The target was TusB, a sulfurtransferase complex subunit from Planctobacterium marinum. Its binding site was a largely helical surface with contributions from neighbouring strands and a loop.

Target sequence: MTTLHLLTSNQSFDRLTEQAFLVGPDDAIVLMAEGVYCAFSSKNLHRPVYVLNSDLSLRGLNPRDISGKLIDYNELIGLLTQFSRSISW

Starting 92-residue minibinder: SQQFVLEVRPNPDDPNELIVAIRLKDDPDTEVSVRVDKDKNEQVFDITVGDVKLRVIVFKAPDGSLWAIIRSDNGGVSVVKLTPGSVFHFIN

The predicted pose of the binder on its target:
Amino acid sequence: MTTLHLLTSNQSFDRLTEQAFLVGPDDAIVLMAEGVYCAFSSKNLHRPVYVLNSDLSLRGLNPRDISGKLIDYNELIGLLTQFSRSISW
Amino acid sequence: SQQFVLEVRPNPDDPNELIVAIRLKDDPDTEVSVRVDKDKNEQVFDITVGDVKLRVIVFKAPDGSLWAIIRSDNGGVSVVKLTPGSVFHFIN
């Protein structure tokens, strides 16, 4: 089972890090909404991280400063189909 | 933040459409529904549920599945797979 973790709060990364056992070896992470602030954290879950560009732009955040791969809506939808499930944090 | 309920129904009068109904969890009188065309790659619906303005962006994935990205004017976002007959609860 593979999970796409959708982090929607600026505290989501801390919550997931505290429960790192819930992150499987084939899982991935998407930062969206207020969760895009987590892209500037030094913390690491050792999984692919994707950051929704529209939410960075909405908040005036520079995509050059992020940790993770920048994606648009079309790429987010593609990711959602590649994983067995998604969970919001 | 507010709690919402989203329900996906087939349209019995048009097999090419899904009916997507969104309401506040505790107030069924706030229900707003939209007709989603299964063949369109992208559709946008601007609706008001209770006092909350929502932008519902429907995408067709490469595998043919339909997904909604639901944005509220307070900055909240939710992602929902539009499976006929399903009910989804979300907070925005």
């Amino acid at each position: 089972m593979t999970t796409l973790h959708l982090l929607t709060s600026n505290q989501s990364f801390d919550r997931l890090t505290e429960q790192a056992f819930l992150v499987g070896p084939d899982d991935a992470i998407v930062l969206m909404a207020e969760g895009v602030y987590c892209a500037f954290s030094s913390k690491n879950l050792h999984r692919p991280v994707y950051v929704l560009n529209s939410d960075l732009s909405l908040r005036g955040l520079n995509p050059r400063d992020i940790s993770g791969k920048l994606i648009d809506y079309n790429e987010l939808i593609g990711l959602l189909t590649q994983f067995s499930r998604s969970i919001s944090w | 933040s507010q709690q919402f309920v989203l329900e996906v129904r087939p349209n019995p009068d048009d097999p090419n459409e899904l009916i997507v109904a969104i309401r506040l969890k505790d107030d069924p009188d706030t229900e707003v529904s939209v007709r989603v065309d299964k063949d369109k790659n992208e559709q946008v619906f601007d609706i008001t549920v209770g006092d909350v303005k929502l932008r519902v962006i429907v995408f067709k994935a490469p595998d043919g599945s339909l997904w909604a990205i639901i944005r509220s004017d307070n900055g909240g976002v939710s992602v929902v797979k539009l499976t006929p007959g399903s009910v989804f609860h979300f907070i925005n």

The binder met this site mainly through strands 5, 6 and 7. These faced a mostly hydrophobic patch of target residues (L6, M32, A33, Y73, I77 and L80), bordered by the polar D55, R59 and T81. All structures and effects described here are unverified predictions of a structural model, not measurements. Each mutant was built on and compared with the template, the best design up to that point.

## Mutant 1: D63N

Binder D63 lay in a loop and packed against target T81. According to the structural model, D63N left binding essentially unaffected. Asparagine kept the T81 contact, suggesting that the negative charge mattered little if size and polarity were preserved. The template was retained.

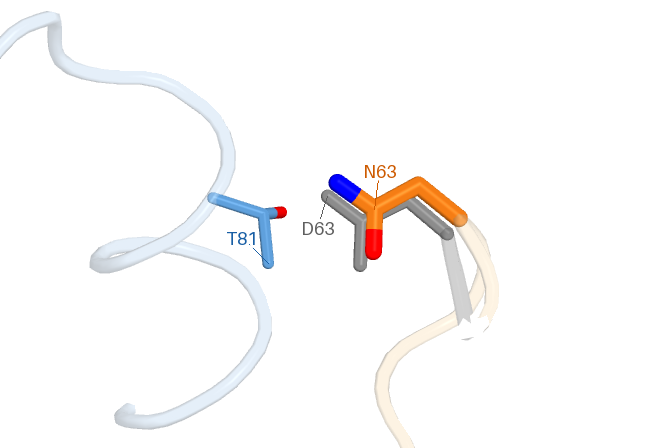
D63N beside target T81, with the old side chain in gray, the new one in orange and target residues in blue. Here and below, any dashes link polar atoms that lie close in one sampled model; a bond that most other predictions lack is treated as absent in the text.

## Mutant 2: V79A

Binder V79, on strand 7, rested against target L6, M32 and L80. With V79A, the complex was predicted to be less stable. The mutant could not be placed reliably on the target and was dropped. Alanine was probably too short to fill the space among these hydrophobic side chains.

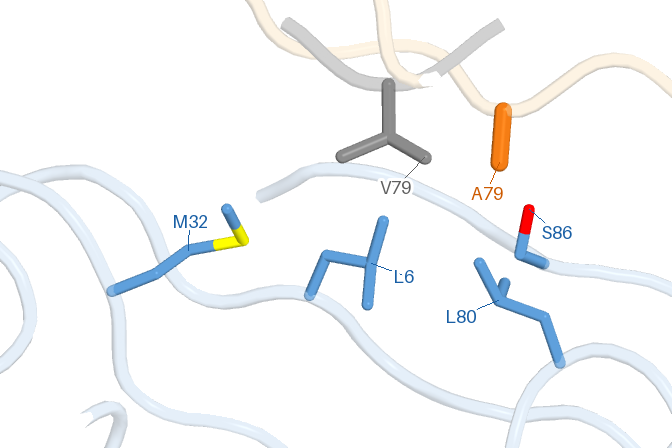
V79A with target L6, M32, L80 and S86.

## Mutant 3: V79E

V79E put an acidic side chain in place of the same valine, which touched target L6, M32 and L80. The predicted effect was weaker binding. No dependable binding mode emerged, plausibly because burying a carboxylate among nonpolar groups costs hydration without supplying a polar partner. V79 was kept.

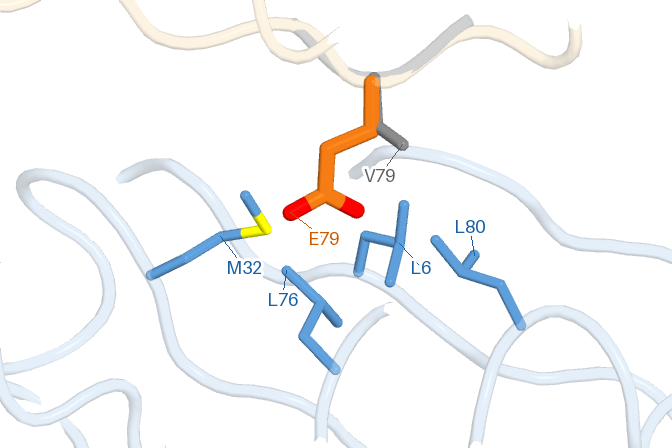
V79E, laid onto the template's pose, with target L6, M32, L76 and L80.

## Mutant 4: V77H

Binder V77, also on strand 7, packed against target M32 and A33. Introduced into the binder, V77H compromised the predicted affinity. The mutant's position on the target was uncertain, so its contacts could not be assigned. The imidazole ring may have been too bulky for a space that suited a small, branched residue. The mutation was discarded.

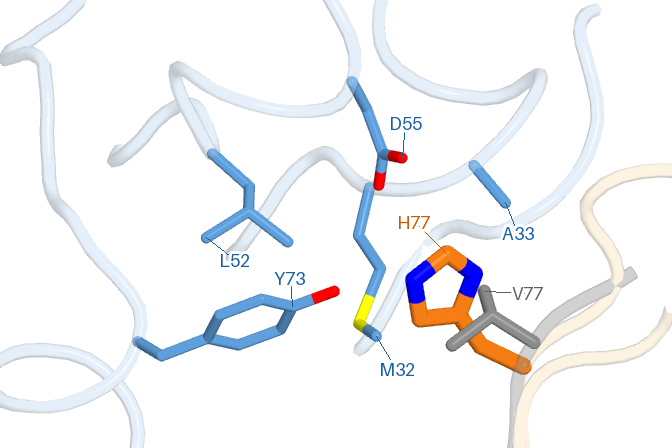
V77H with target M32, A33, L52, D55 and Y73.

## Mutant 5: R71Q

Binder R71, on strand 6, formed a salt bridge with target D55 and a hydrogen bond to target Y73, while lying near the like charge of target R59. R71Q was expected to weaken the complex. The model gave no trustworthy arrangement of the two chains. Shorter and uncharged, glutamine may have been unable to reproduce arginine's polar interactions, a loss that would have outweighed any relief from repulsion by R59. R71 stayed.

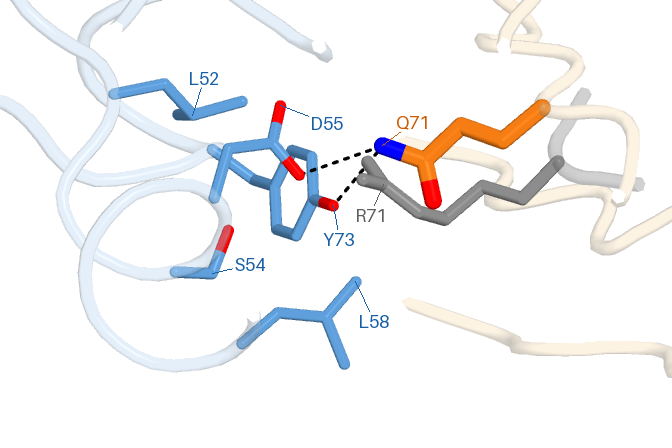
R71Q with target L52, S54, D55, L58 and Y73.

## Mutant 6: D63A

D63A shortened the binder loop residue that leaned on target T81. In the model, it yielded a looser binder. Its placement on the target was unresolved, and it was not adopted. Since asparagine had been tolerated, the loss was probably not about charge. A polar side chain of that size may have been needed to reach T81 or to support the loop's shape.

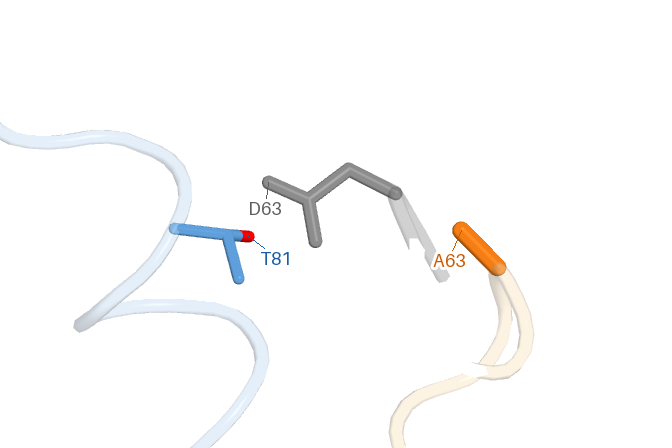
D63A with target T81.

## Mutant 7: F59L

Binder F59, on strand 5, packed against target Y73 and I77. According to the structural model, F59L increased binding. Leucine kept both partners. Elsewhere, binder I69 gained contact with target I77, while binder V79 lost contact with target L6 and M32. The smaller hydrophobic side chain may have let the sheet settle more snugly against the helix carrying Y73 and I77. This mutant became the template.

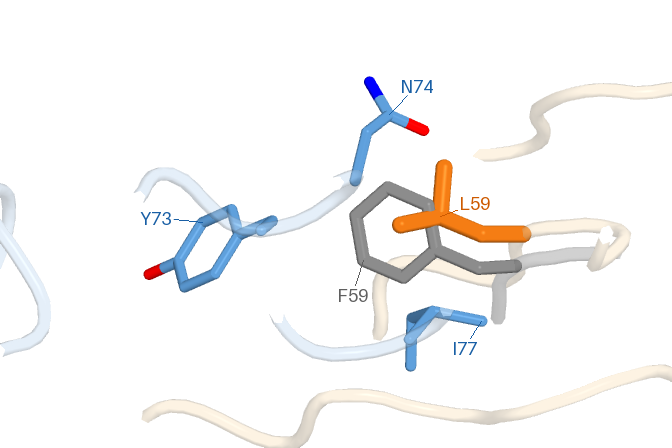
F59L with target Y73, N74 and I77.

## Mutant 8: G75E

Binder G75, on strand 7, only grazed target A33 and R59. With G75E, the modelled complex was about as stable as before. Glutamate packed on target L58 and formed a salt bridge with R59, but it also approached the negatively charged target E34. Attraction and repulsion may have roughly cancelled. The template kept its glycine.

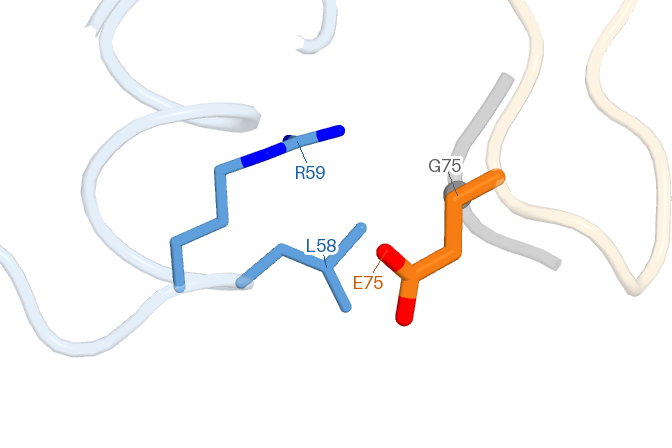
G75E with target L58 and R59.

## Mutant 9: V77T

V77T exchanged a methyl group for a hydroxyl on the binder valine that contacted target M32 and A33. The predicted effect was much stronger binding. Threonine still packed on M32, no longer touched A33, and formed a hydrogen bond to target D55. The position lay where nonpolar and charged surfaces met, and threonine probably served both while keeping valine's compact shape, which histidine had lacked. V77T was carried forward alongside F59L in the new template.

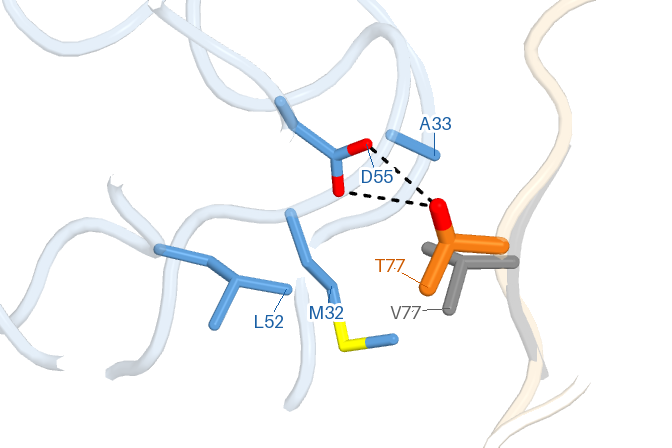
V77T with target M32, A33, L52 and D55.

## Mutant 10: V79I

In the current template, binder V79 packed only on target L80. Introducing V79I sharply reduced the predicted affinity. Isoleucine reached target M32 and L76 as well as L80, so the contacts alone did not explain the decline. One possibility is that the extra carbon disturbed the fit of neighbouring residues. Together with the alanine and glutamate mutants, this suggested a narrow preference for a nonpolar side chain of valine's size. V79 was retained.

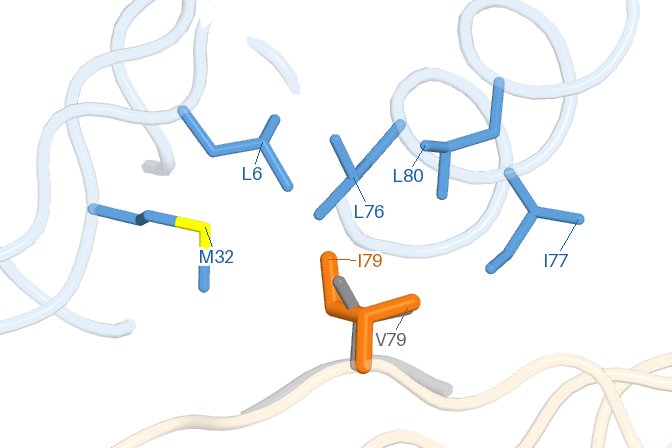
V79I with target L6, M32, L76, I77 and L80.

## Mutant 11: T48E

Binder T48, on strand 4, had no persistent contact with the target. T48E was expected to leave the complex about unchanged. Glutamate likewise found no partner, so the added charge probably lay too far from the interface to matter. It was not carried forward.

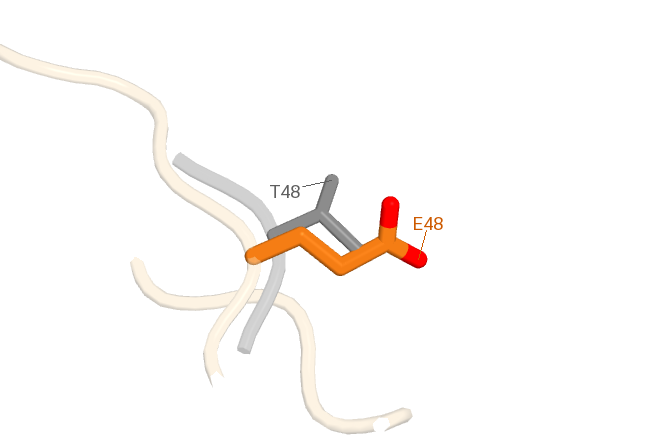
T48E, with no target residue near enough to be drawn.

## Mutant 12: W67F

Binder W67, on strand 6, lay against target I77 and L80. W67F yielded a binder predicted to be roughly equivalent to the template. Phenylalanine kept both contacts and added target T81, while target I77 gained binder A61 as a neighbour and lost binder I69. Either aromatic ring appeared able to cover this patch, with the surrounding packing adjusting. The template kept W67.

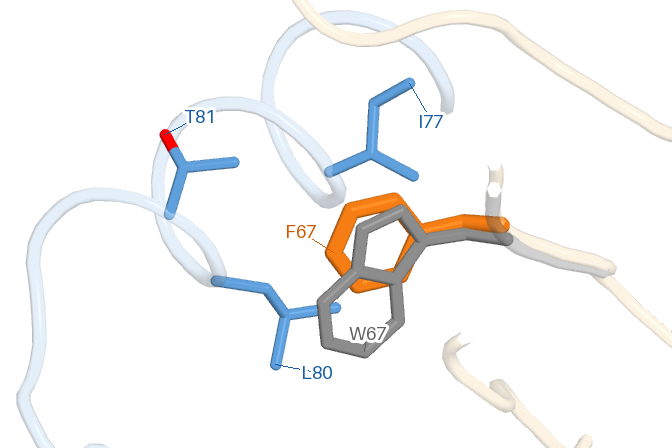
W67F with target I77, L80 and T81.

## Mutant 13: D73E

Binder D73 sat in a loop and did not consistently touch the target. According to the structural model, D73E had little effect on binding. The longer side chain carried the same charge and made no lasting contact either, which probably accounted for the result. The template was unchanged.

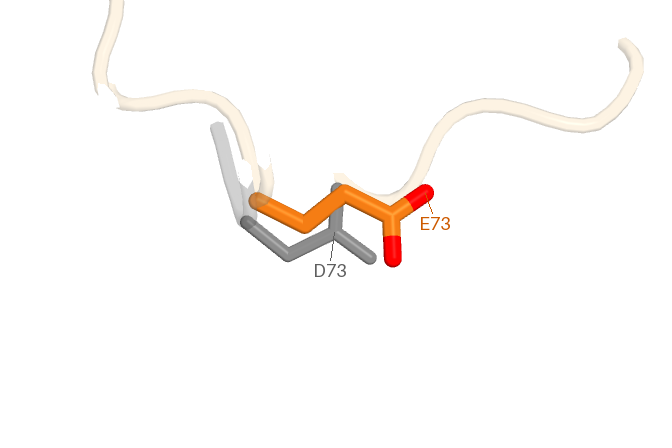
D73E, with no target residue near enough to be drawn.

## Mutant 14: R71Y

In this template, binder R71 retained its hydrogen bond to target Y73 but no longer showed the salt bridge with target D55. With R71Y, the complex was predicted to be far less stable. Tyrosine packed on and hydrogen-bonded to D55, but the bond to Y73 was gone.

The surrounding interface also shifted. Binder T77 moved from target M32 to A33, and binder V79 regained target L6 and M32. Binder I69 lost target I77, and a backbone hydrogen bond from binder G75 to target R59 disappeared. The rigid ring may have forced a poorer overall fit. Like glutamine, tyrosine lacked arginine's long, flexible, charged side chain, and it was rejected.

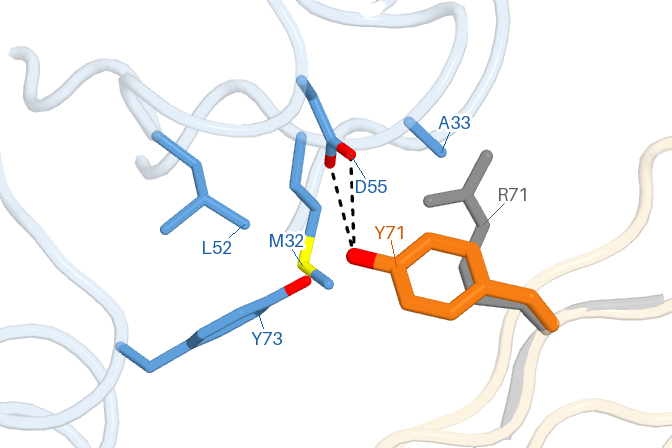
R71Y, with the template binder laid onto the mutant's pose, beside target M32, A33, L52, D55 and Y73.

## Mutant 15: D63N

D63N was tested again, now on the F59L/V77T template, where binder D63 still packed on target T81. Binding was predicted to be neither appreciably stronger nor weaker. Asparagine again preserved the contact, supporting the inference that charge was dispensable here. D63 remained.

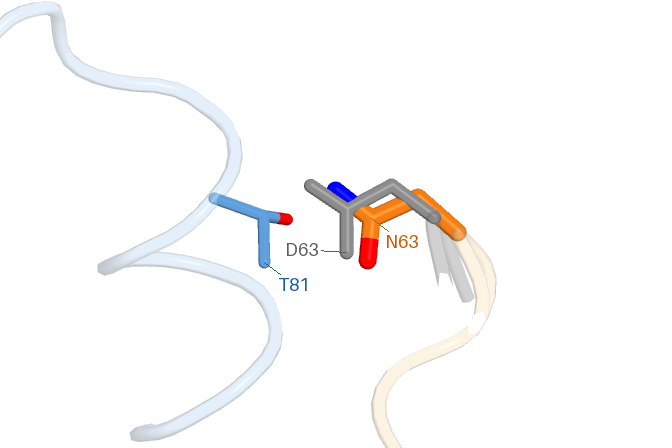
D63N in the F59L/V77T background, with target T81.

## Mutant 16: N11D

Binder N11, a loop residue, made no regular contact with the target. Introduced into the binder, N11D roughly conserved the predicted affinity. Aspartate also stayed clear of the target, so its charge probably had little to act on. The mutation was not kept.

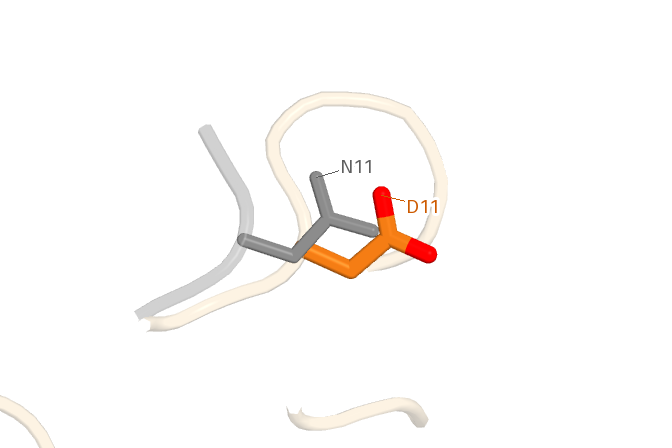
N11D, with no target residue near enough to be drawn.

## Final design and target preferences

The best design was F59L/V77T. It had a confidently modelled interface and was predicted to bind far better than the starting binder.

Final sequence: SQQFVLEVRPNPDDPNELIVAIRLKDDPDTEVSVRVDKDKNEQVFDITVGDVKLRVIVLKAPDGSLWAIIRSDNGGTSVVKLTPGSVFHFIN

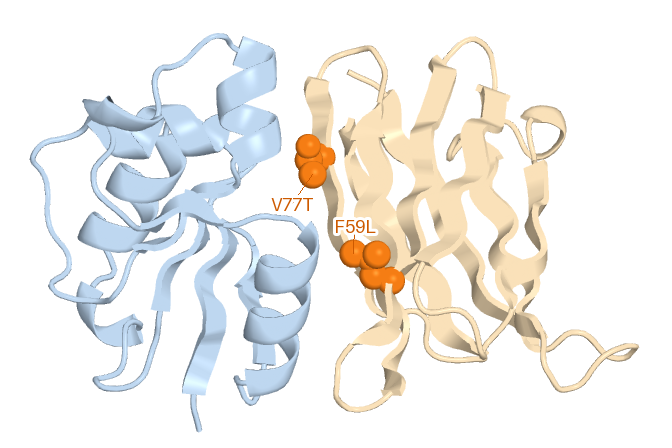
The final complex, with the target in pale blue, the binder in pale orange and the side chains of L59 and T77 as orange spheres.

The predictions favored a closely fitted hydrophobic face against the target helix bearing Y73, I77 and L80. Binder I57, L59 and I69 covered Y73, with L59 also reaching target N74 and I77, and I69 reaching I77. Leucine was preferred to phenylalanine at binder position 59. Either tryptophan or phenylalanine served at position 67, against target I77 and L80. Position 79, against L80, favored valine over smaller, larger or charged replacements.

At the polar border, the predictions favored threonine at binder position 77, packing on target M32 and hydrogen-bonding to D55, and arginine at 71, hydrogen-bonding to target Y73. Aspartate or asparagine suited position 63, beside target T81. Glycine at 75 provided a backbone hydrogen bond to target R59.

The substitutions to avoid, according to the model, were histidine at binder position 77, glutamine or tyrosine at 71, alanine at 63, and alanine, glutamate or isoleucine at 79. Acidic substitutions away from the interface gained nothing, and neither did a salt bridge from position 75 that lay close to a like charge. Overall, the predictions favored side chains matched in size and polarity to their surroundings over those that simply made more contacts.